# Exploring a nanobody interface with a Staphylococcus Tad2-like protein

The target was a Thoeris anti-defense 2-like domain-containing protein from Staphylococcus, and the starting design was a 123-residue nanobody. Every structure and binding effect described here was computed, with nothing measured in the lab.

Target sequence, possibly a single domain of the protein: MNIQEATKLAMKQGKAIYRKDLRNEGLRGEILPTNDPFHGMIYTIADKKSYKQRWQPMAEDLISNEWFVLGE

Starting nanobody: QVQLVESGGGLVQAGGSLRLSCAASGSLSDYVTMGWYRQAPGKERELVAAINGDGEIYYADSVKGRFTISRDNAKNTVYLQMNSLKPEDTAVYYCNFKDFYYEDDHLYRRIYWGKGTPVTVSS

Backbone model:
């Protein structure tokens, strides 16, 4: 999925999105999409206390087609 | 199984005040963002005010200085004090709870909506 499709689906399900290509390289970052004015897109790495980190997208993140919703 | 129950809406003259309340029944996590949305006829639903689990507050520009959001964590209740009401504030007001929780080291979000409470401000 591209980021638009993945974000729409993930918002309906209340789940995070991830890049599968990065996951295959061992990178475990996840993004929980929200319209919350305090956080927006929340970045997490298997750490319950990281919900305060706002995601900083790179240009490659915005154009990637390797986006998936957590939990398949 | 969380239900939100709104109260405090009604008819009021311009310049008047109303206080909305919304209480949650059921179990919520340790981190909940509580808020108020409104929808006027023929318009999209808009965020009016929100307060997060850390106590940070957001107001839409159209209500700043007139509306005050607050919460009572012991009662799982959010309030909206609406002062200096204008006819443009006429809408159905919805409370909204965003419950953020971890399961197996993943962050999830559940969204709960109230049924809505009508507010009419007459000129």

Residues are numbered sequentially along each chain, without an antibody numbering scheme.

The nanobody's CDR3 lay across the target's strand residues Glu30, Leu32, Ile42 and Thr44 and reached the neighboring loops. CDR2, helped by Thr33 in CDR1 and Leu47 in the framework, gathered around the target's loop residues Pro37 and Phe38, while its Asp54 formed a salt bridge with target Lys52. In each round, a script mutated the nanobody that was best so far, the incumbent, and the variant was compared with it.

## Round 1: Asp105Asn

Asp105, in CDR3, rested against the target's Ala46. The predicted affinity with Asp105Asn roughly equaled that of the incumbent, which stayed in place.

Asparagine leaned on target Asp47 and formed a backbone-to-backbone hydrogen bond with it. Such a bond needs no particular side chain, and the negative charge at 105 apparently mattered little.

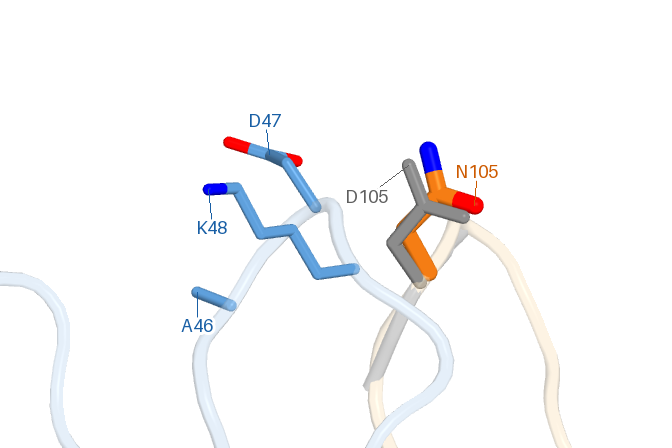
Asp105Asn near target Ala46, Asp47 and Lys48, with the old side chain gray, the new one orange and target residues blue. Throughout, dashed lines are the polar contacts of just the one model drawn; only those that persist from model to model count as bonds in the text.

## Round 2: Tyr102Trp

Tyr102, in CDR3, touched the target's Asp47, Lys48 and Tyr51 and hydrogen-bonded to the Asp47 backbone. Tyr102Trp seemed to help binding in the prediction, and the variant became the incumbent.

Tryptophan settled against target Thr44, Lys49, Ser50 and Tyr51, with a hydrogen bond to Tyr51. Its broader ring probably covered this stretch of loop better.

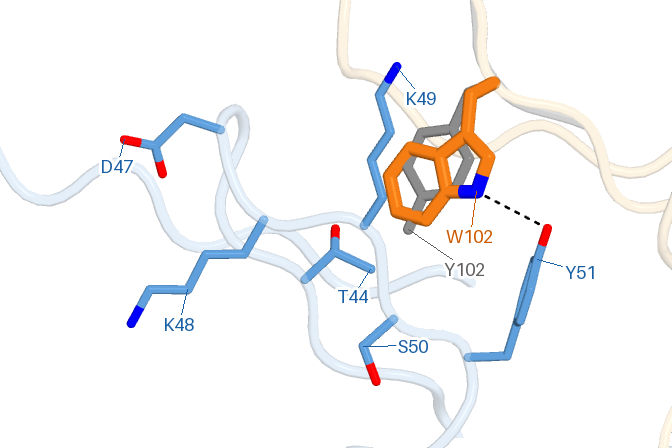
Tyr102Trp with target Thr44 and the loop from Asp47 to Tyr51.

## Round 3: Thr33Arg

Thr33, in CDR1, sat against the target's Phe38. The Thr33Arg variant was predicted to be strongly affinity-lowering and was dropped.

It could not be placed reliably on the target, so there were no new contacts to read. A long, charged side chain may simply not fit where threonine tucked beside the aromatic ring.

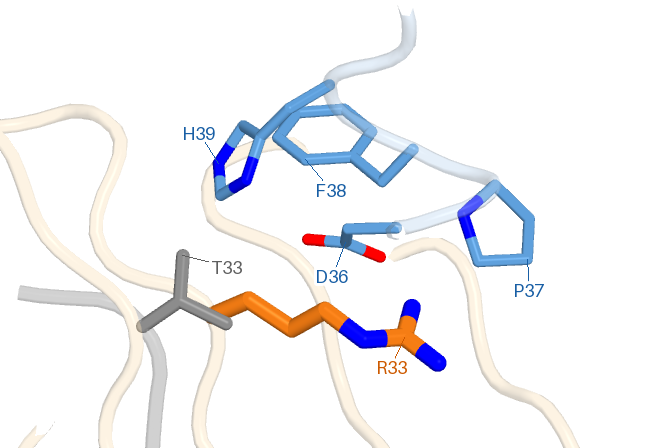
Thr33Arg beside target Asp36, Pro37, Phe38 and His39.

## Round 4: Phe100Tyr

In the incumbent, CDR3's Phe100 contacted the target's Leu32, Ile42 and Tyr51. Setting Phe100Tyr against the incumbent, the advantage in predicted binding went to the variant, which took over.

Tyrosine kept those contacts, reached target Thr34, Asp36 and His39, and hydrogen-bonded to Asp36. The nanobody's Thr33 and Lys98 also met Asp36, though its Tyr58 left target Pro37. The site seemed to suit a ring with a polar tip, offering a hydrophobic floor with a carboxylate at its edge.

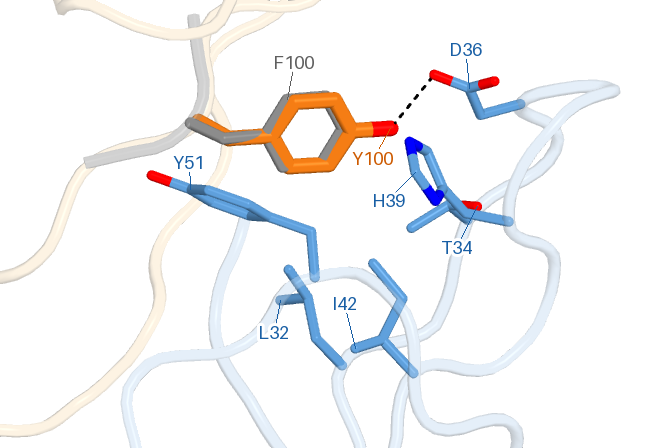
Phe100Tyr among target Leu32, Thr34, Asp36, His39, Ile42 and Tyr51.

## Round 5: Gly53Tyr + Ile57Glu + Arg109Leu

In CDR2, Gly53 had no consistent partner and Ile57 only grazed the target's Phe38. In CDR3, Arg109 hydrogen-bonded to the backbones of target Met11, Pro33 and Gly14. Together, the mutations were predicted to leave the nanobody binding more tightly, and all three were carried forward.

Tyr53 and Glu57 engaged no more than their predecessors. Leu109 kept only the backbone-to-backbone bond to Gly14 and nestled against target Leu32 and Thr34. Elsewhere, the nanobody's Tyr58 regained target Pro37, its Tyr31 lost target His39, and its Trp102 lost the hydrogen bond to target Tyr51. Leucine's nonpolar contact is a plausible contributor, but the credit belongs to the group.

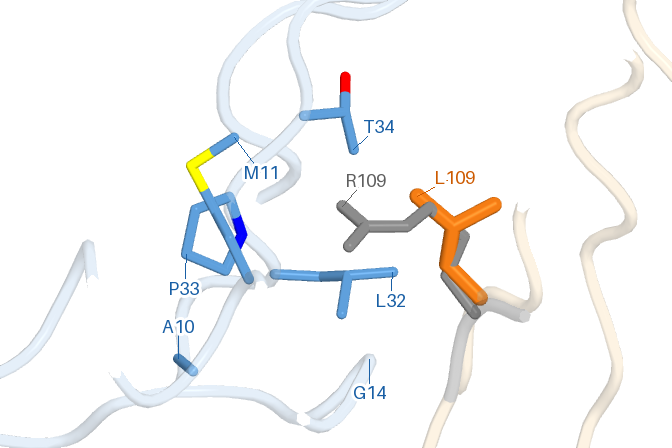
Arg109Leu near target Met11, Gly14, Leu32, Pro33 and Thr34.

## Round 6: Asp105Glu

CDR3's Asp105 still lay against the target's Ala46. The computed affinity with Asp105Glu about matched the incumbent's, so aspartate stayed.

Glutamate touched the same alanine and found nothing new with its extra reach. As in round 1, the position appeared indifferent to a modest polar swap.

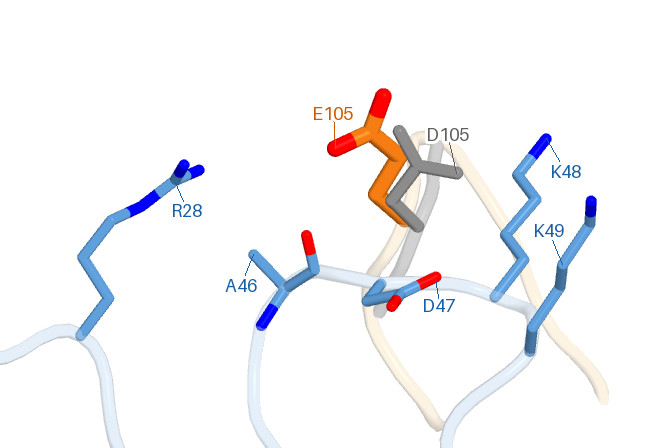
Asp105Glu with target Arg28, Ala46, Asp47, Lys48 and Lys49.

## Round 7: Tyr31Asp

Tyr31, in CDR1, had begun against the target's His39 and Tyr51 but by now had no lasting contact. Tyr31Asp appeared to help modelled binding and joined the incumbent.

Aspartate formed a salt bridge with target Lys52. Exchanging an idle ring for a charge complementary to that lysine likely explains the gain.

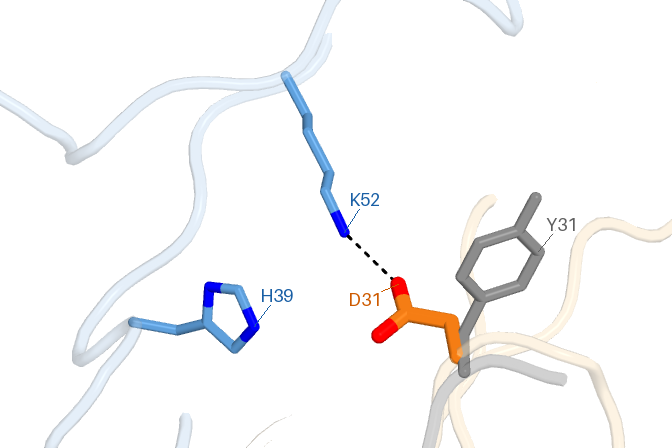
Tyr31Asp near target His39 and Lys52.

## Round 8: Asp31Ala + Asn52Gly + Tyr100Val

Asp31 in CDR1 paired with target Lys52, Asn52 in CDR2 touched target Phe38, and Tyr100 in CDR3 spanned the patch from target Leu32 to Ile42, bonding to Asp36. The prediction marked this variant as sharply affinity-lowering, and it was discarded.

Ala31 lost the salt bridge, instead touching target Tyr51 and making a backbone hydrogen bond to His39. Gly52 hardly reached Phe38, and Val100 retained only His39 and Ile42. The nanobody's Leu47 and Tyr58 also came away from the Pro37 loop, while its Tyr53 and Leu107 picked up contacts. With three side chains shortened at once, this round could not apportion blame.

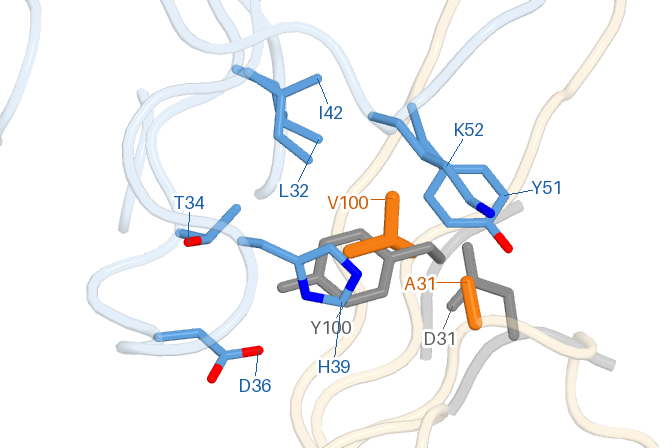
Tyr100Val and Asp31Ala with target Leu32, Asp36, His39, Ile42, Tyr51 and Lys52.

## Round 9: His106Tyr

His106, in CDR3, hydrogen-bonded to the target's Glu30 and rested on Leu70. Between His106Tyr and the incumbent, predicted binding favored the incumbent, so histidine remained.

Tyrosine touched target Glu30, Ala46 and Leu70, but its hydrogen bond went to Arg28, and the nanobody's Tyr108 slipped off Leu70. The smaller histidine may be better sized to bond with Glu30 while leaving room for its neighbor.

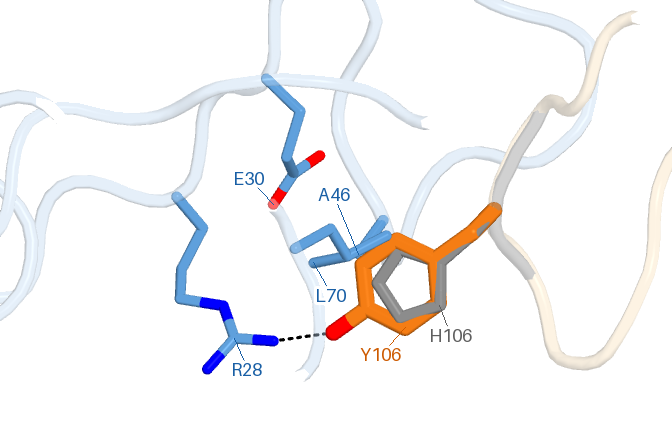
His106Tyr among target Arg28, Glu30, Ala46 and Leu70.

## Round 10: Tyr100Val

This round isolated one mutation from round 8. CDR3's Tyr100 lay against target Leu32, Thr34, His39 and Ile42 and hydrogen-bonded to Asp36. Tyr100Val was expected to leave the nanobody binding far less tightly, and it was rejected.

Valine only skimmed Leu32, Thr34 and Ile42. Asp36 lost its hydrogen bonds to both position 100 and the nanobody's Thr33, and a few new contacts elsewhere did not compensate. Valine is hydrophobic but probably too short to fill the site, and this mutation alone could have accounted for a large drop in round 8.

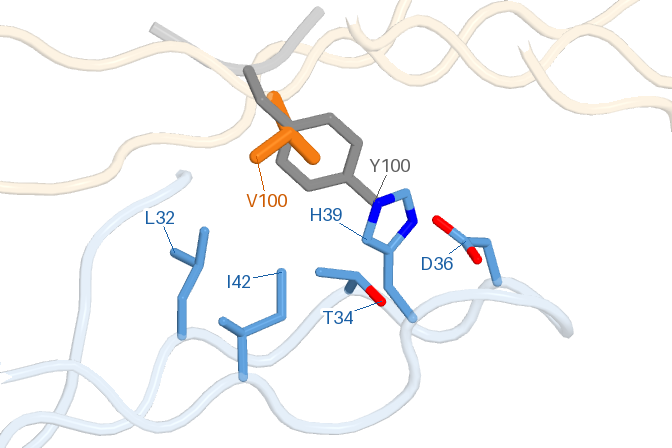
Tyr100Val with target Leu32, Thr34, Asp36, His39 and Ile42.

## Round 11: Leu107Trp

Leu107, in CDR3, covered the target's strand residues Leu32, Ile42 and Thr44. The modelled affinity with Leu107Trp was about level with the incumbent's, and leucine was kept.

Tryptophan held on to Thr44 but traded Leu32 and Ile42 for target Lys49 and Lys52, hydrogen-bonding to the Lys49 backbone. The nanobody's Trp102 shifted from Thr44 toward target Asp47 and Lys48. Gains and losses seemed to cancel.

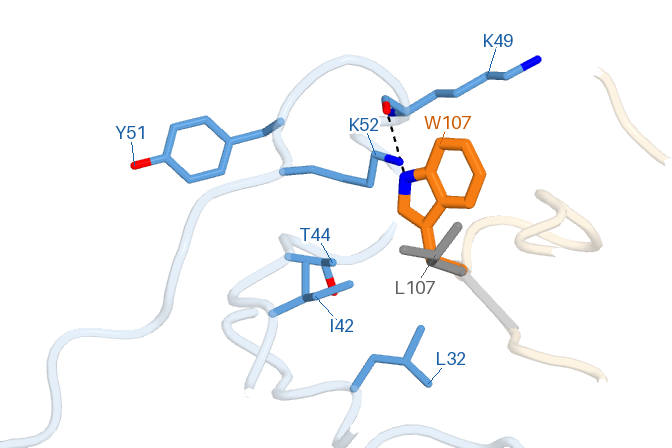
Leu107Trp among target Leu32, Ile42, Thr44, Lys49, Tyr51 and Lys52.

## Round 12: Leu109Lys

Leu109, in CDR3, touched the target's Leu32 and Thr34 and shared a backbone hydrogen bond with Gly14. Leu109Lys seemed to hurt predicted binding and was not adopted.

Lysine kept all of this and added a hydrogen bond to the target's Pro33 backbone, so the contacts alone do not explain the loss. One possibility, consistent with the departure of arginine in round 5, is that partly burying a positive charge here costs more than backbone bonds repay.

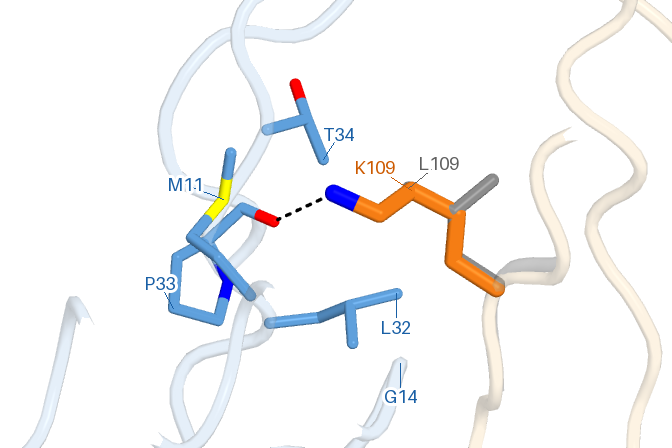
Leu109Lys near target Met11, Gly14, Leu32, Pro33 and Thr34.

## Round 13: Glu57Asp + Tyr58Leu + Tyr101Phe

In CDR2, Glu57 brushed the target's Phe38, and Tyr58 lay against Pro37 and Phe38. Tyr101, in CDR3, had no regular target partner. The combination was computed to be affinity-enhancing and became the incumbent.

Asp57 still only brushed Phe38, Leu58 touched the same residues as tyrosine, and Phe101 stayed unengaged. These contacts do not reveal the source of the gain, and none of the three mutations was tested alone.

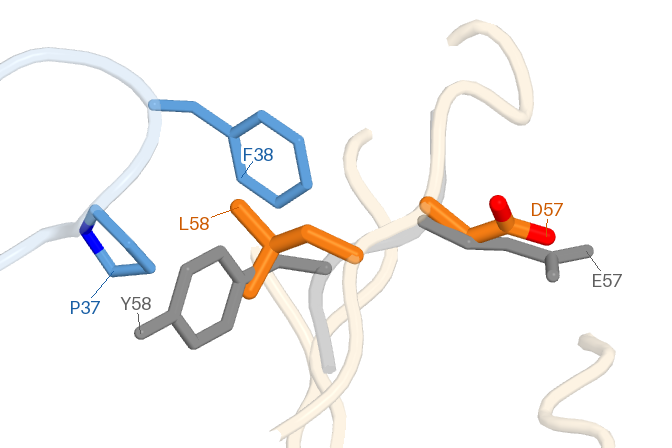
Tyr58Leu and Glu57Asp beside target Pro37 and Phe38.

## Round 14: Glu56Tyr + Tyr100Ser + Leu107Tyr

Glu56, in CDR2, leaned on the target's Phe38. In CDR3, Tyr100 occupied its site beside target Asp36, and Leu107 touched target Leu32, Ile42, Thr44 and Lys52. In predicted binding, the incumbent held a wide advantage over this variant and kept its place.

No trustworthy bound arrangement emerged. Given round 10, losing the ring at 100 is a natural suspect, though the other mutations may have contributed.

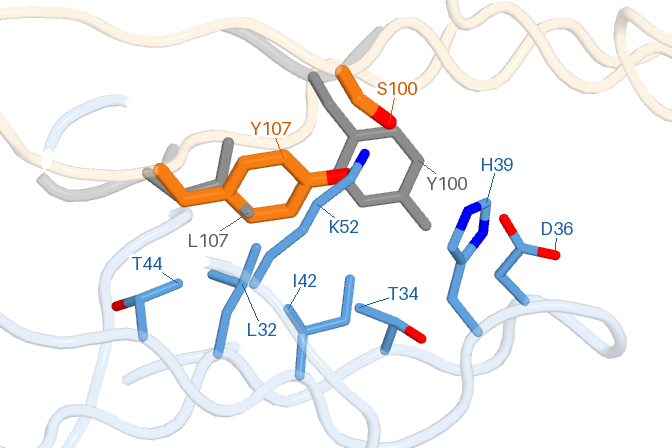
Leu107Tyr and Tyr100Ser with target Leu32, Asp36, His39, Ile42, Thr44 and Lys52.

## Round 15: Glu56Tyr

Here CDR2's Glu56, which lay alongside target Phe38, was mutated alone. Glu56Tyr was predicted to leave the nanobody binding less tightly, so glutamate stayed.

Tyrosine scarcely met Phe38. In CDR3, Trp102 lost target Tyr51 and Asp105 lost target Lys49, suggesting a shift in how the nanobody sat. The decline was smaller than in round 14, so this mutation probably explained only part of that result.

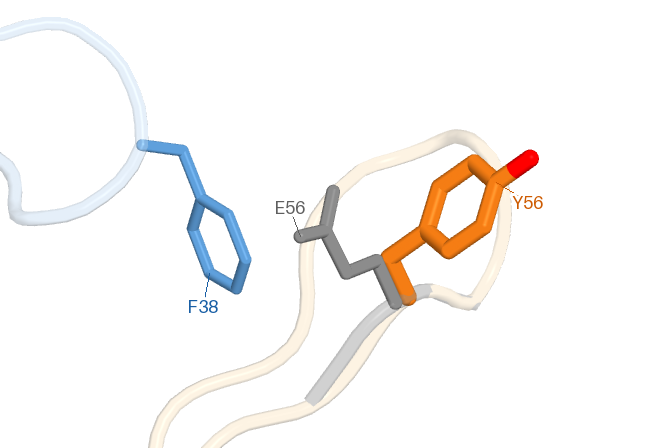
Glu56Tyr next to target Phe38.

## Round 16: Asp31Arg

CDR1's Asp31 held the salt bridge to the target's Lys52. The predicted affinity with Asp31Arg trailed that of the incumbent, which was retained.

Arginine lay against target Tyr51, and the salt bridge vanished. The nanobody's Asn52 and Tyr53 gained contact with target His39, while its Leu107 lost Lys52. Together with round 7, the charge reversal suggests that this position benefits from an acid facing the lysine.

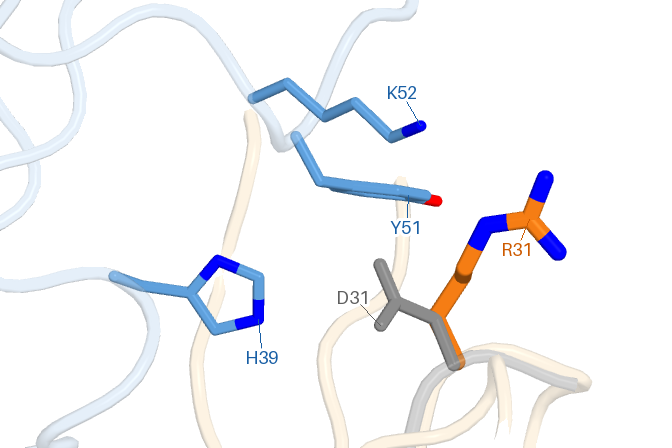
Asp31Arg near target His39, Tyr51 and Lys52.

## The final design

The best design overall came from round 13. Relative to the start, it carried Tyr31Asp + Gly53Tyr + Ile57Asp + Tyr58Leu + Phe100Tyr + Tyr101Phe + Tyr102Trp + Arg109Leu. It was predicted to bind far better than the starting nanobody, with a confidently modelled interface.

Final nanobody: QVQLVESGGGLVQAGGSLRLSCAASGSLSDDVTMGWYRQAPGKERELVAAINYDGEDLYADSVKGRFTISRDNAKNTVYLQMNSLKPEDTAVYYCNFKDYFWEDDHLYLRIYWGKGTPVTVSS

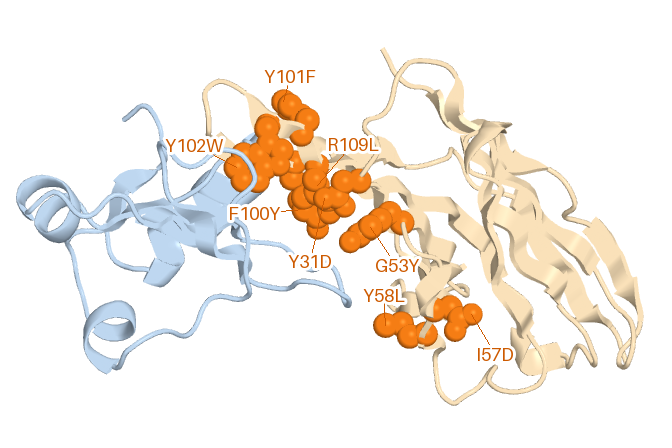
The final complex, with the target pale blue, the nanobody pale orange and side chains that differ from the start shown as orange spheres.

## What this target wants from a binder

The predictions favored a CDR3 built around tyrosine at 100, with its ring on target Leu32 and Ile42 and its hydroxyl near Asp36. They also favored tryptophan at 102 along the target's Lys49 to Tyr51 loop, histidine at 106 facing target Glu30, and leucine over lysine at 109 beside target Leu32. Position 107 accepted leucine or tryptophan, and 105 accepted aspartate, asparagine or glutamate. Tyr108, never varied, covered target Lys15 and Leu70.

Outside CDR3, the predictions favored aspartate at 31 to pair with target Lys52. The target's Pro37 and Phe38 were cradled by the nanobody's Thr33, Leu47, Ala50, Asn52, Glu56 and Leu58, where the single swaps to bulkier residues, arginine at 33 and tyrosine at 56, both lowered predicted binding. The other things the predictions argued against were a small side chain at 100, tyrosine at 106, and a positive charge at 31 or 109.